# Reading a nanobody interface on a bacterial nucleotidyltransferase domain

The starting design is a nanobody (VHH) modeled against a bacterial nucleotidyltransferase domain-containing protein.

Target sequence: MGDDVVIVRKDAAHTLDELARLAAPSLEQAGALRAVAFGSWARGEADGYSDLDLAVVLPTDLPMLERGSLLRNLVESLPVAVDLLVYTPEEFDRGMQRGYGVFEALVREGVTIYQRRSD

Starting design: QLQLVESGGGLVQPGGSLRLSCEASGFAFESYIMYWYRQAPGKQRELVAFILRQGITQYADSVKGRFTISRDNAKNTVYLQMNSLRPEDTAIYYCVTGVLKGGEIIIYWGKGTPVTVSS

Predicted starting complex, target first:
């Protein structure tokens, strides 16, 4: 009777490294400087239902709400849903210095999945 | 049809409190970042706060420590608790989200709820 009830957790079908490889062309093409994963994927706790929480550093004059349009190809290229936050370099530097809210999570558990090379 | 309906605005004295609500319908509310923006007379719309699906929050520097954003996914509602209100908080407050449709991110704004902080 006790063995009749099994809690089934859907394991993630991908790894963070695989998602990073899939994301890199779109991030490069968009001119992103850096992308940092946080949340369950960064903690190694993601399952088959987990969205990727992603902070992207990208130079732009667009208001924050409109910046997702710059990374439409990224969202479409990934096999998981993405919670996307796009920061300018100035915003990101200031947020990392202050370290609260989203940036508290980025400091605590952030995993860089993309960094643009300098030549 | 996607709708965002704010309520709870009004006239309040400096130092007072208000709680804004935004009821959402027509989309999977629990899957999206929810934002509060405000627009003071003669000024551009500015970010006040946002809250991720998992509950991580971020605030504008001008409101941090005084305002609290929260969400109730069972009620499809996002809240903004505003304490220690100041005359400079006078604005129309908007509930906002971005939704992916047909490969585009479309930004939906509520009708707005006016807040006036005055003696």
């Amino acid at each position: 009777m006790g063995d009749d009830v099994v809690i089934v957790r859907k394991d993630a079908a991908h790894t963070l490294d695989e998602l990073a490889r899939l994301a890199a062309p779109s991030l490069e093409q968009a001119g992103a400087l850096r992308a940092v994963a946080f949340g369950s994927w960064a903690r190694g706790e993601a399952d088959g239902y987990s969205d990727l929480d992603l902070a992207v550093v990208l130079p732009t004059d667009l208001p924050m709400l409109e910046r997702g349009s710059l990374l439409r190809n990224l969202v479409e290229s990934l096999p998981v849903a993405v919670d996307l936050l796009v920061y300018t370099p100035e915003e990101f530097d200031r947020g990392m210095q202050r370290g609260y809210g989203v940036f508290e999570a980025l400091v605590r558990e952030g995993v860089t999945i993309y960094q643009r090379r300098s030549d | 049809q996607l709708q965002l309906v704010e309520s709870g605005g009004g006239l309040v004295q400096p130092g007072g409190s208000l709680r804004l609500s935004c009821e959402a319908s027509g989309f999977a509310f629990e899957s999206y970042i929810m934002y509060w923006y405000r627009q003071a007379p003669g000024k551009q719309r500015e970010l006040v706060a946002f809250i991720l699906r998992q509950g991580i929050t971020q605030y504008a520097d001008s409101v941090k420590g005084r305002f609290t954003i929260s969400r109730d996914n069972a009620k499809n509602t996002v809240y903004l608790q505003m304490n220690s209100l100041r005359p400079e908080d006078t604005a129309i407050y908007y509930c906002v989200t971005g939704v992916l449709k047909g490969g585009e991110i479309i930004i939906y704004w509520g009708k707005g709820t006016p807040v006036t902080v005055s003696s």

Every structure and binding effect described here is computed rather than measured. Residues are numbered sequentially along each chain, not by an antibody scheme.

The binder surrounds Leu65, on a target helix, with Tyr35 of CDR1, Val96 and Ile107 of CDR3, and framework residues Tyr37 and Trp109. Its CDR2 lies across target Phe38 and Leu85, reaching the target's acidic Asp51, Asp53 and Asp83 as well as the stretch from Tyr100 to Phe103. Each round compares a replacement in the binder with the working design, the best so far.

## Round 1: Gln58 to Leu

The replacement modeled here is Gln58 to Leu, and it appears to impair binding severely. In CDR2, glutamine hydrogen-bonds to the backbone of target Val102 and rests against Phe103. Leucine cannot make that bond, a possible explanation, although the variant has no reliable pose to inspect.

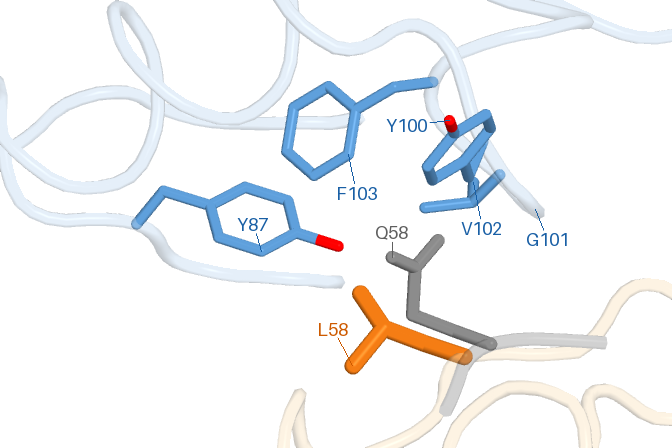
Gln58 to Leu, with the old side chain gray, the new one orange, and target Tyr87 and Tyr100 to Phe103 blue. Throughout, dashed lines are the polar contacts of just the one model drawn; the description keeps to bonds found in a majority of the models.

## Round 2: Ile107 to Phe

The complex bearing Ile107 to Phe is predicted to be looser than that of the working design. Both side chains touch target Leu65 from CDR3, so the contacts alone do not explain the decline.

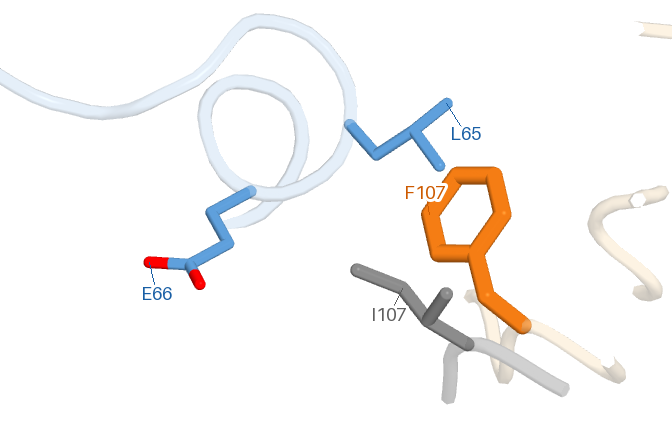
Ile107 to Phe beside target Leu65 and Glu66.

## Round 3: Gln58 to Gly

The Gln58 to Gly variant is expected to bind far less avidly than the working design. Glycine removes the side chain that meets target Val102 and Phe103, and the binder cannot be placed with confidence. Since leucine also fares badly, the amide itself probably matters.

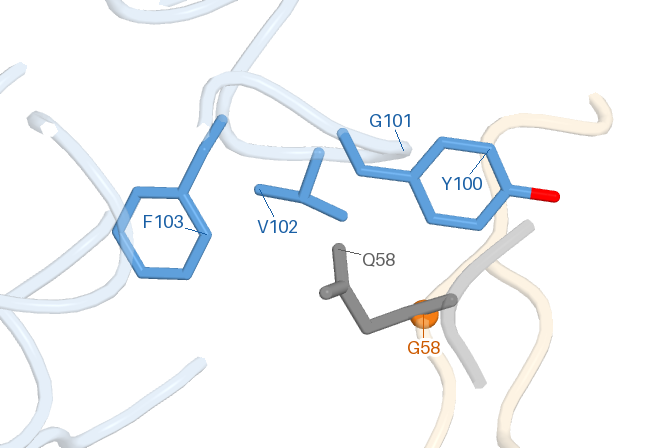
Gln58 to Gly with target Tyr100, Gly101, Val102 and Phe103.

## Round 4: Gly98 to Ile

The binder with Gly98 to Ile is predicted to outbind the working design. Glycine at this CDR3 position makes no consistent target contact, whereas isoleucine joins the cluster around target Leu65, plausibly burying more nonpolar surface. Ile98 is carried forward.

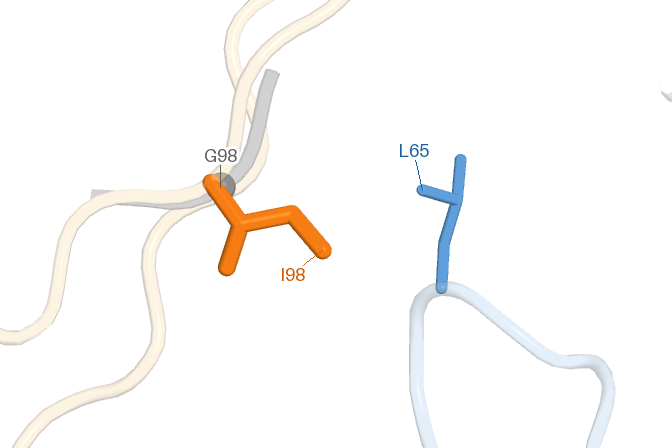
Gly98 to Ile beside target Leu65.

## Round 5: Ile98 to Glu

Given Ile98 to Glu, the variant is expected to fall short of the working design. Glutamate still reaches target Leu65, but it brings a charge to a hydrophobic patch, where shedding water is probably costly.

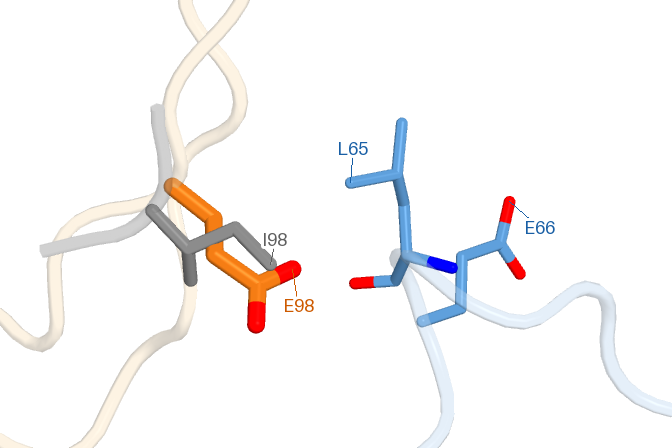
Ile98 to Glu with target Leu65 and Glu66.

## Round 6: Phe50 to Leu

Modeling Phe50 to Leu suggests impaired binding. The CDR2 ring spans target Met64, Leu85 and Val102, while leucine keeps only Met64. Binder Gln58 also trades its hydrogen bond to the target Val102 backbone for a bond and packing with target Tyr87. The ring may therefore both fill space and help position its neighbor.

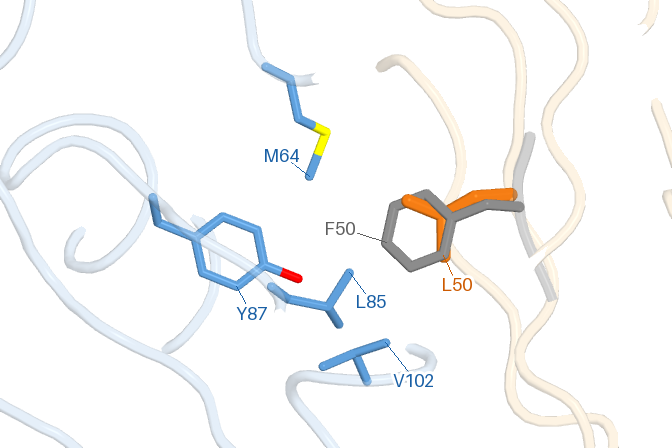
Phe50 to Leu among target Met64, Leu85, Tyr87 and Val102.

## Round 7: Thr57 to Met

The complex bearing Thr57 to Met is predicted to be no tighter or looser than that of the working design. Either CDR2 residue only grazes target Gly101 and Val102, so the longer side chain finds nothing new. Thr57 stays.

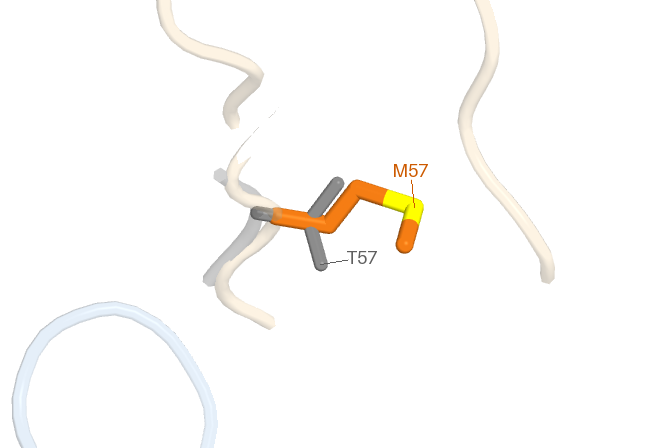
Thr57 to Met, with no target residue near enough to draw.

## Round 8: Gln58 to Trp

The Gln58 to Trp variant is expected to bind much less avidly than the working design. No trustworthy pose emerges. Presumably a bulky indole, like leucine and glycine, cannot reproduce glutamine's fit against target Phe103 and the Val102 backbone.

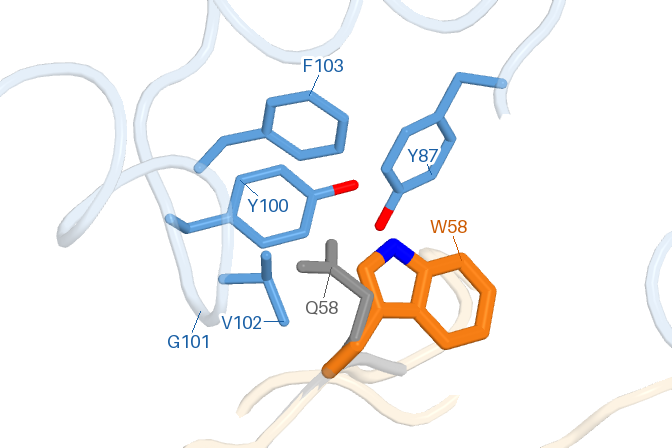
Gln58 to Trp with target Tyr87 and Tyr100 to Phe103.

## Round 9: Leu52 to Arg

The binder with Leu52 to Arg is predicted to underperform the working design by a wide margin. This CDR2 leucine nestles against target Phe38 and Leu85. A long, charged side chain probably suits that nonpolar surface poorly, though the variant's placement is too uncertain to assign contacts.

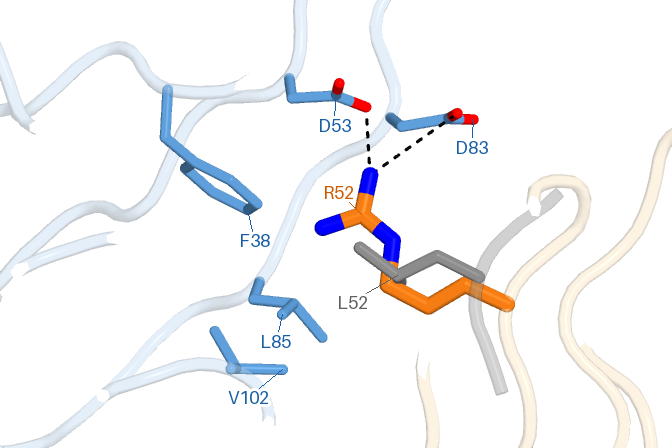
Leu52 to Arg among target Phe38, Asp53, Asp83, Leu85 and Val102.

## Round 10: Ile98 to Asp

Given Ile98 to Asp, the variant is expected to fall far short of the working design. Position 98 loses its hold on target Leu65, and a hydrogen bond gained between binder Asp61 and target Tyr100 does not compensate. Aspartate may fare worse than glutamate because it brings the charge without the reach.

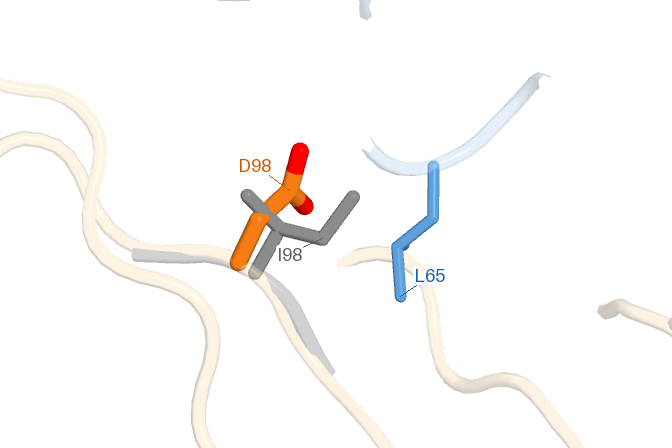
Ile98 to Asp with target Leu65.

## Round 11: Ile105 to Gln

Here Ile105 to Gln is modeled, and it appears to leave binding unaffected. Both CDR3 side chains lie against target Gly68, suggesting that this spot tolerates a neutral polar group. Ile105 stays in the working design.

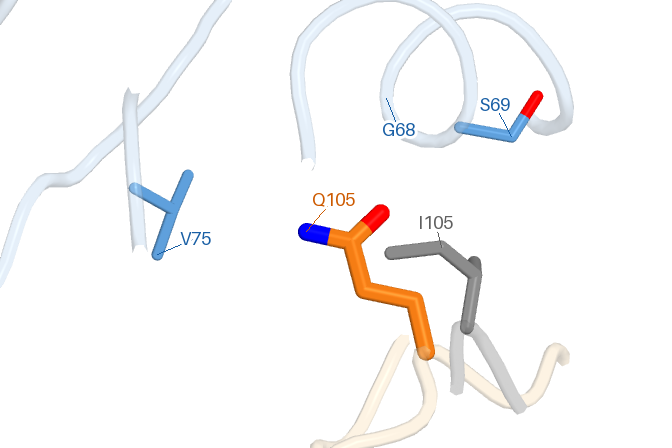
Ile105 to Gln with target Gly68, Ser69 and Val75.

## Round 12: Leu52 to Ile

With Leu52 to Ile, the complex is expected to be looser than with the working design. Isoleucine keeps contact with target Phe38 but loses Leu85. These side chains are isomers, so shape seems to matter here alongside hydrophobicity.

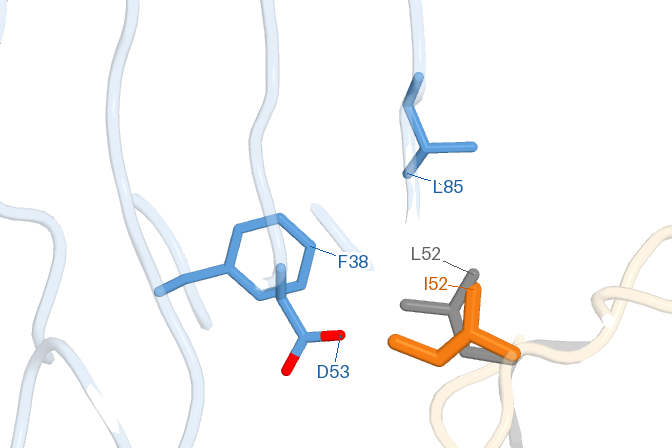
Leu52 to Ile beside target Phe38, Asp53 and Leu85.

## Round 13: Ile105 to Phe

The Ile105 to Phe variant is predicted to bind more avidly than the working design. The ring keeps contact with target Gly68 and extends to Ser69 and Arg72. Glycine leaves an open patch on a helix, which a flat ring may cover well. Phe105 joins Ile98 in the working design.

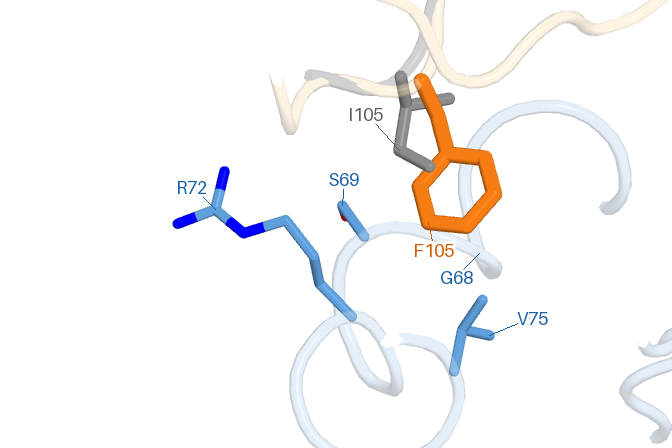
Ile105 to Phe with target Gly68, Ser69, Arg72 and Val75.

## Round 14: Glu104 to Trp

The binder with Glu104 to Trp is predicted to match the working design. In CDR3, glutamate only brushes target Arg72, while tryptophan leans against it. However, binder Tyr59 loses its backbone hydrogen bond to target Tyr100, and binder Phe105 loses target Ser69. Gains and losses may cancel, and Glu104 stays.

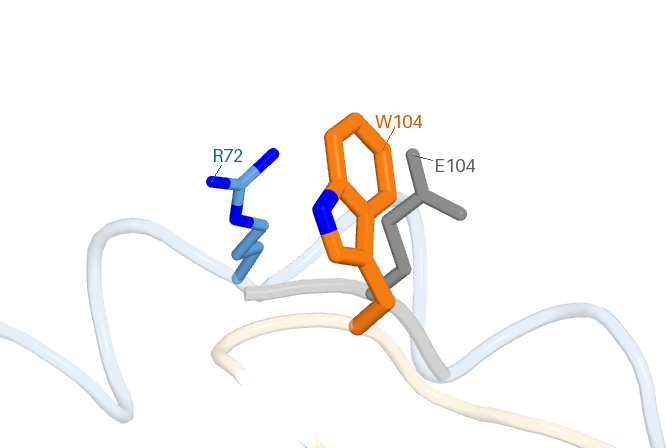
Glu104 to Trp beside target Arg72.

## Round 15: Val96 to Met

Given Val96 to Met, binding is expected to fall far below that of the working design. Methionine, like valine, touches target Leu65, but binder Tyr35 and Ile98 no longer do. The longer CDR3 side chain seems to crowd them out, and new contact between binder Leu100 and target Val75 does not make up for it.

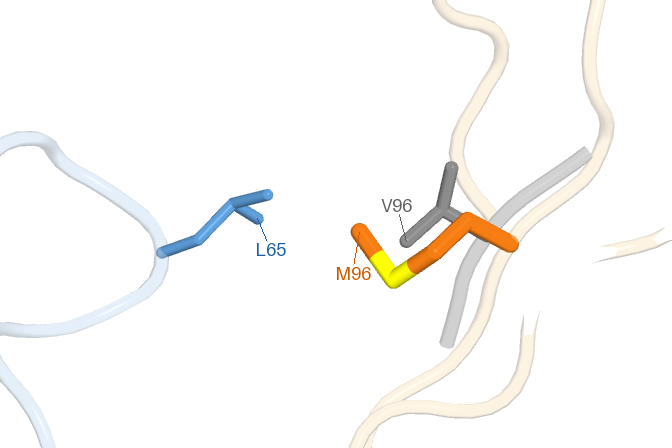
Val96 to Met beside target Leu65.

## Round 16: Arg53 to Lys

In the model, Arg53 to Lys appears to leave binding unchanged. Either CDR2 residue lies against target Asp51 and Asp83 and forms a salt bridge with Asp51, so either positive group seems adequate. Arg53 stays.

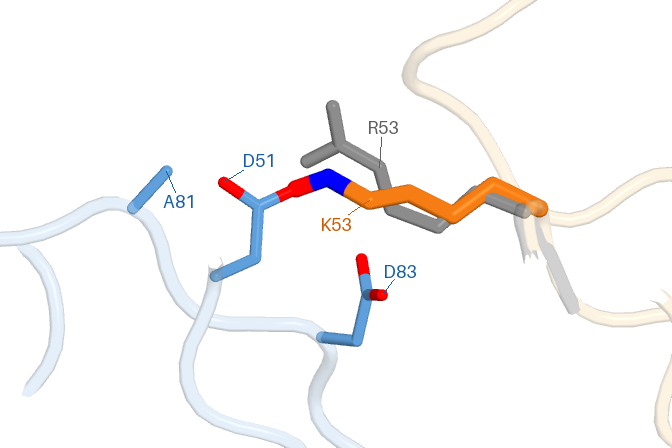
Arg53 to Lys with target Asp51, Ala81 and Asp83.

## Round 17: Phe105 to Asp

The complex bearing Phe105 to Asp is computed to be looser than that of the working design. Where the ring covers target Gly68, Ser69 and Arg72, aspartate merely skims Gly68 and Ser69. Since glutamine matches isoleucine here, short reach or charge is a likelier cause than polarity alone.

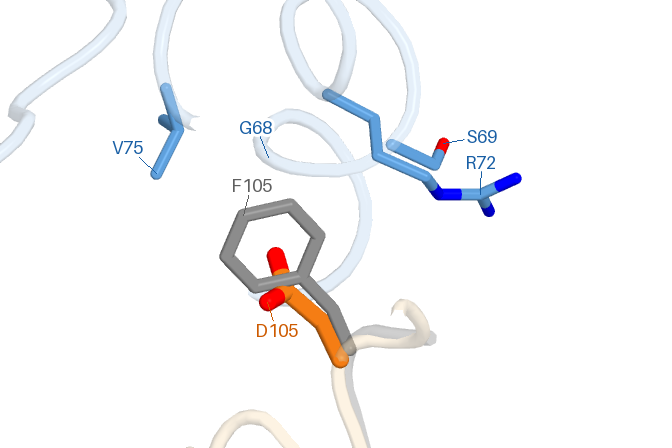
Phe105 to Asp with target Gly68, Ser69, Arg72 and Val75.

## Round 18: Leu100 to Tyr

The Leu100 to Tyr variant is expected to bind more avidly than the working design. The CDR3 leucine hardly reaches target Val75. Tyrosine settles against target Arg72, Val75 and Glu76 and hydrogen-bonds to Glu76, apparently outweighing the lost contact between binder Phe105 and target Ser69. Binder Tyr100 is carried forward.

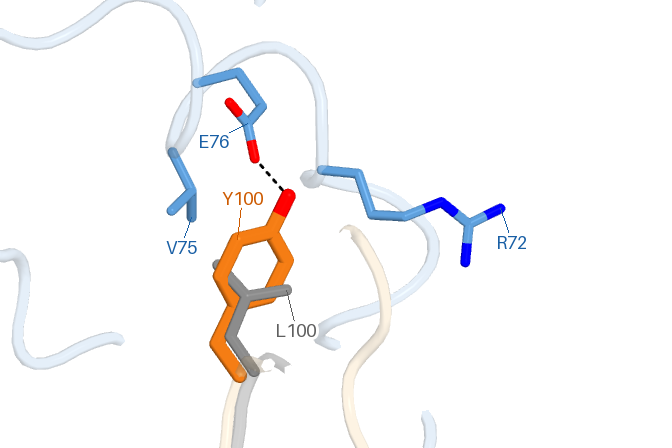
Binder Leu100 to Tyr with target Arg72, Val75 and Glu76.

## Round 19: Ser31 to Lys

The binder with Ser31 to Lys is predicted to match the working design. Both CDR1 residues stay at the fringe of target Asp83, and the added positive charge forms no salt bridge. Ser31 stays.

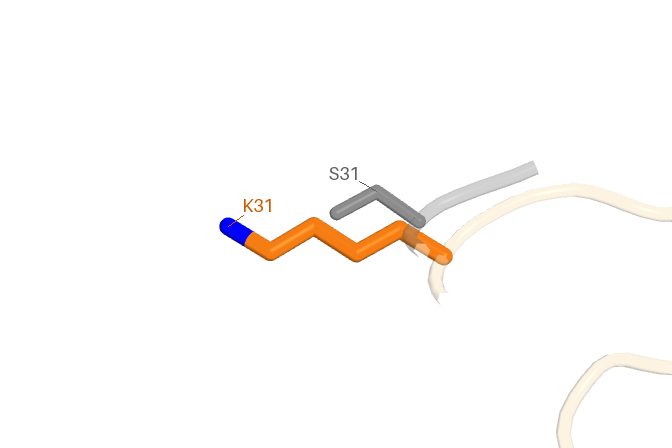
Ser31 to Lys, with no target residue near enough to draw.

## The final design and what the target wants

The best design overall combines Gly98 to Ile, Leu100 to Tyr and Ile105 to Phe. It is predicted to bind far better than the start, with a confidently modeled interface.

Final design: QLQLVESGGGLVQPGGSLRLSCEASGFAFESYIMYWYRQAPGKQRELVAFILRQGITQYADSVKGRFTISRDNAKNTVYLQMNSLRPEDTAIYYCVTIVYKGGEFIIYWGKGTPVTVSS

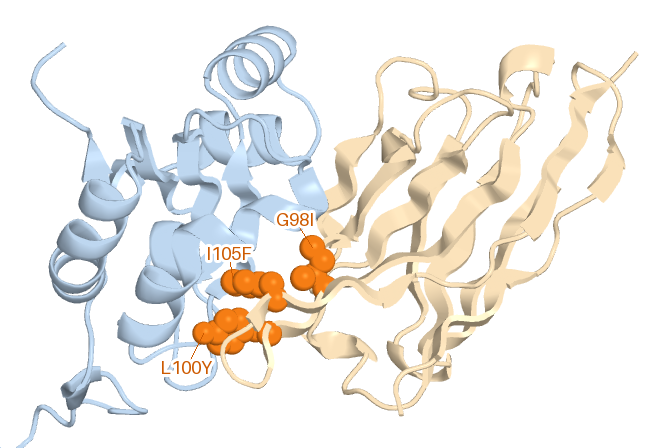
The final complex, with the target pale blue, the binder pale orange, and binder Ile98, Tyr100 and Phe105 as orange spheres.

The predictions favor a closely fitted hydrophobic collar around target Leu65, built from binder Tyr35, Tyr37, Val96, Ile98, Ile107 and Trp109. They disfavor acids at position 98 and the larger Met96 or Phe107. Farther along that target helix they favor aromatic rings, with binder Phe105 over Gly68 and binder Tyr100 bonding to Glu76.

In CDR2, they favor Phe50 and Leu52 against target Leu85, a positive residue at 53 facing target Asp51, and Gln58 bonding to the target Val102 backbone. Leucine at 50, isoleucine or arginine at 52, and every tested replacement at 58 are predicted to weaken binding. The replacements tried at binder positions 31, 57 and 104, on the rim, make little predicted difference. Overall, added bulk is favored where it reaches uncovered target surface while leaving the central contacts in place.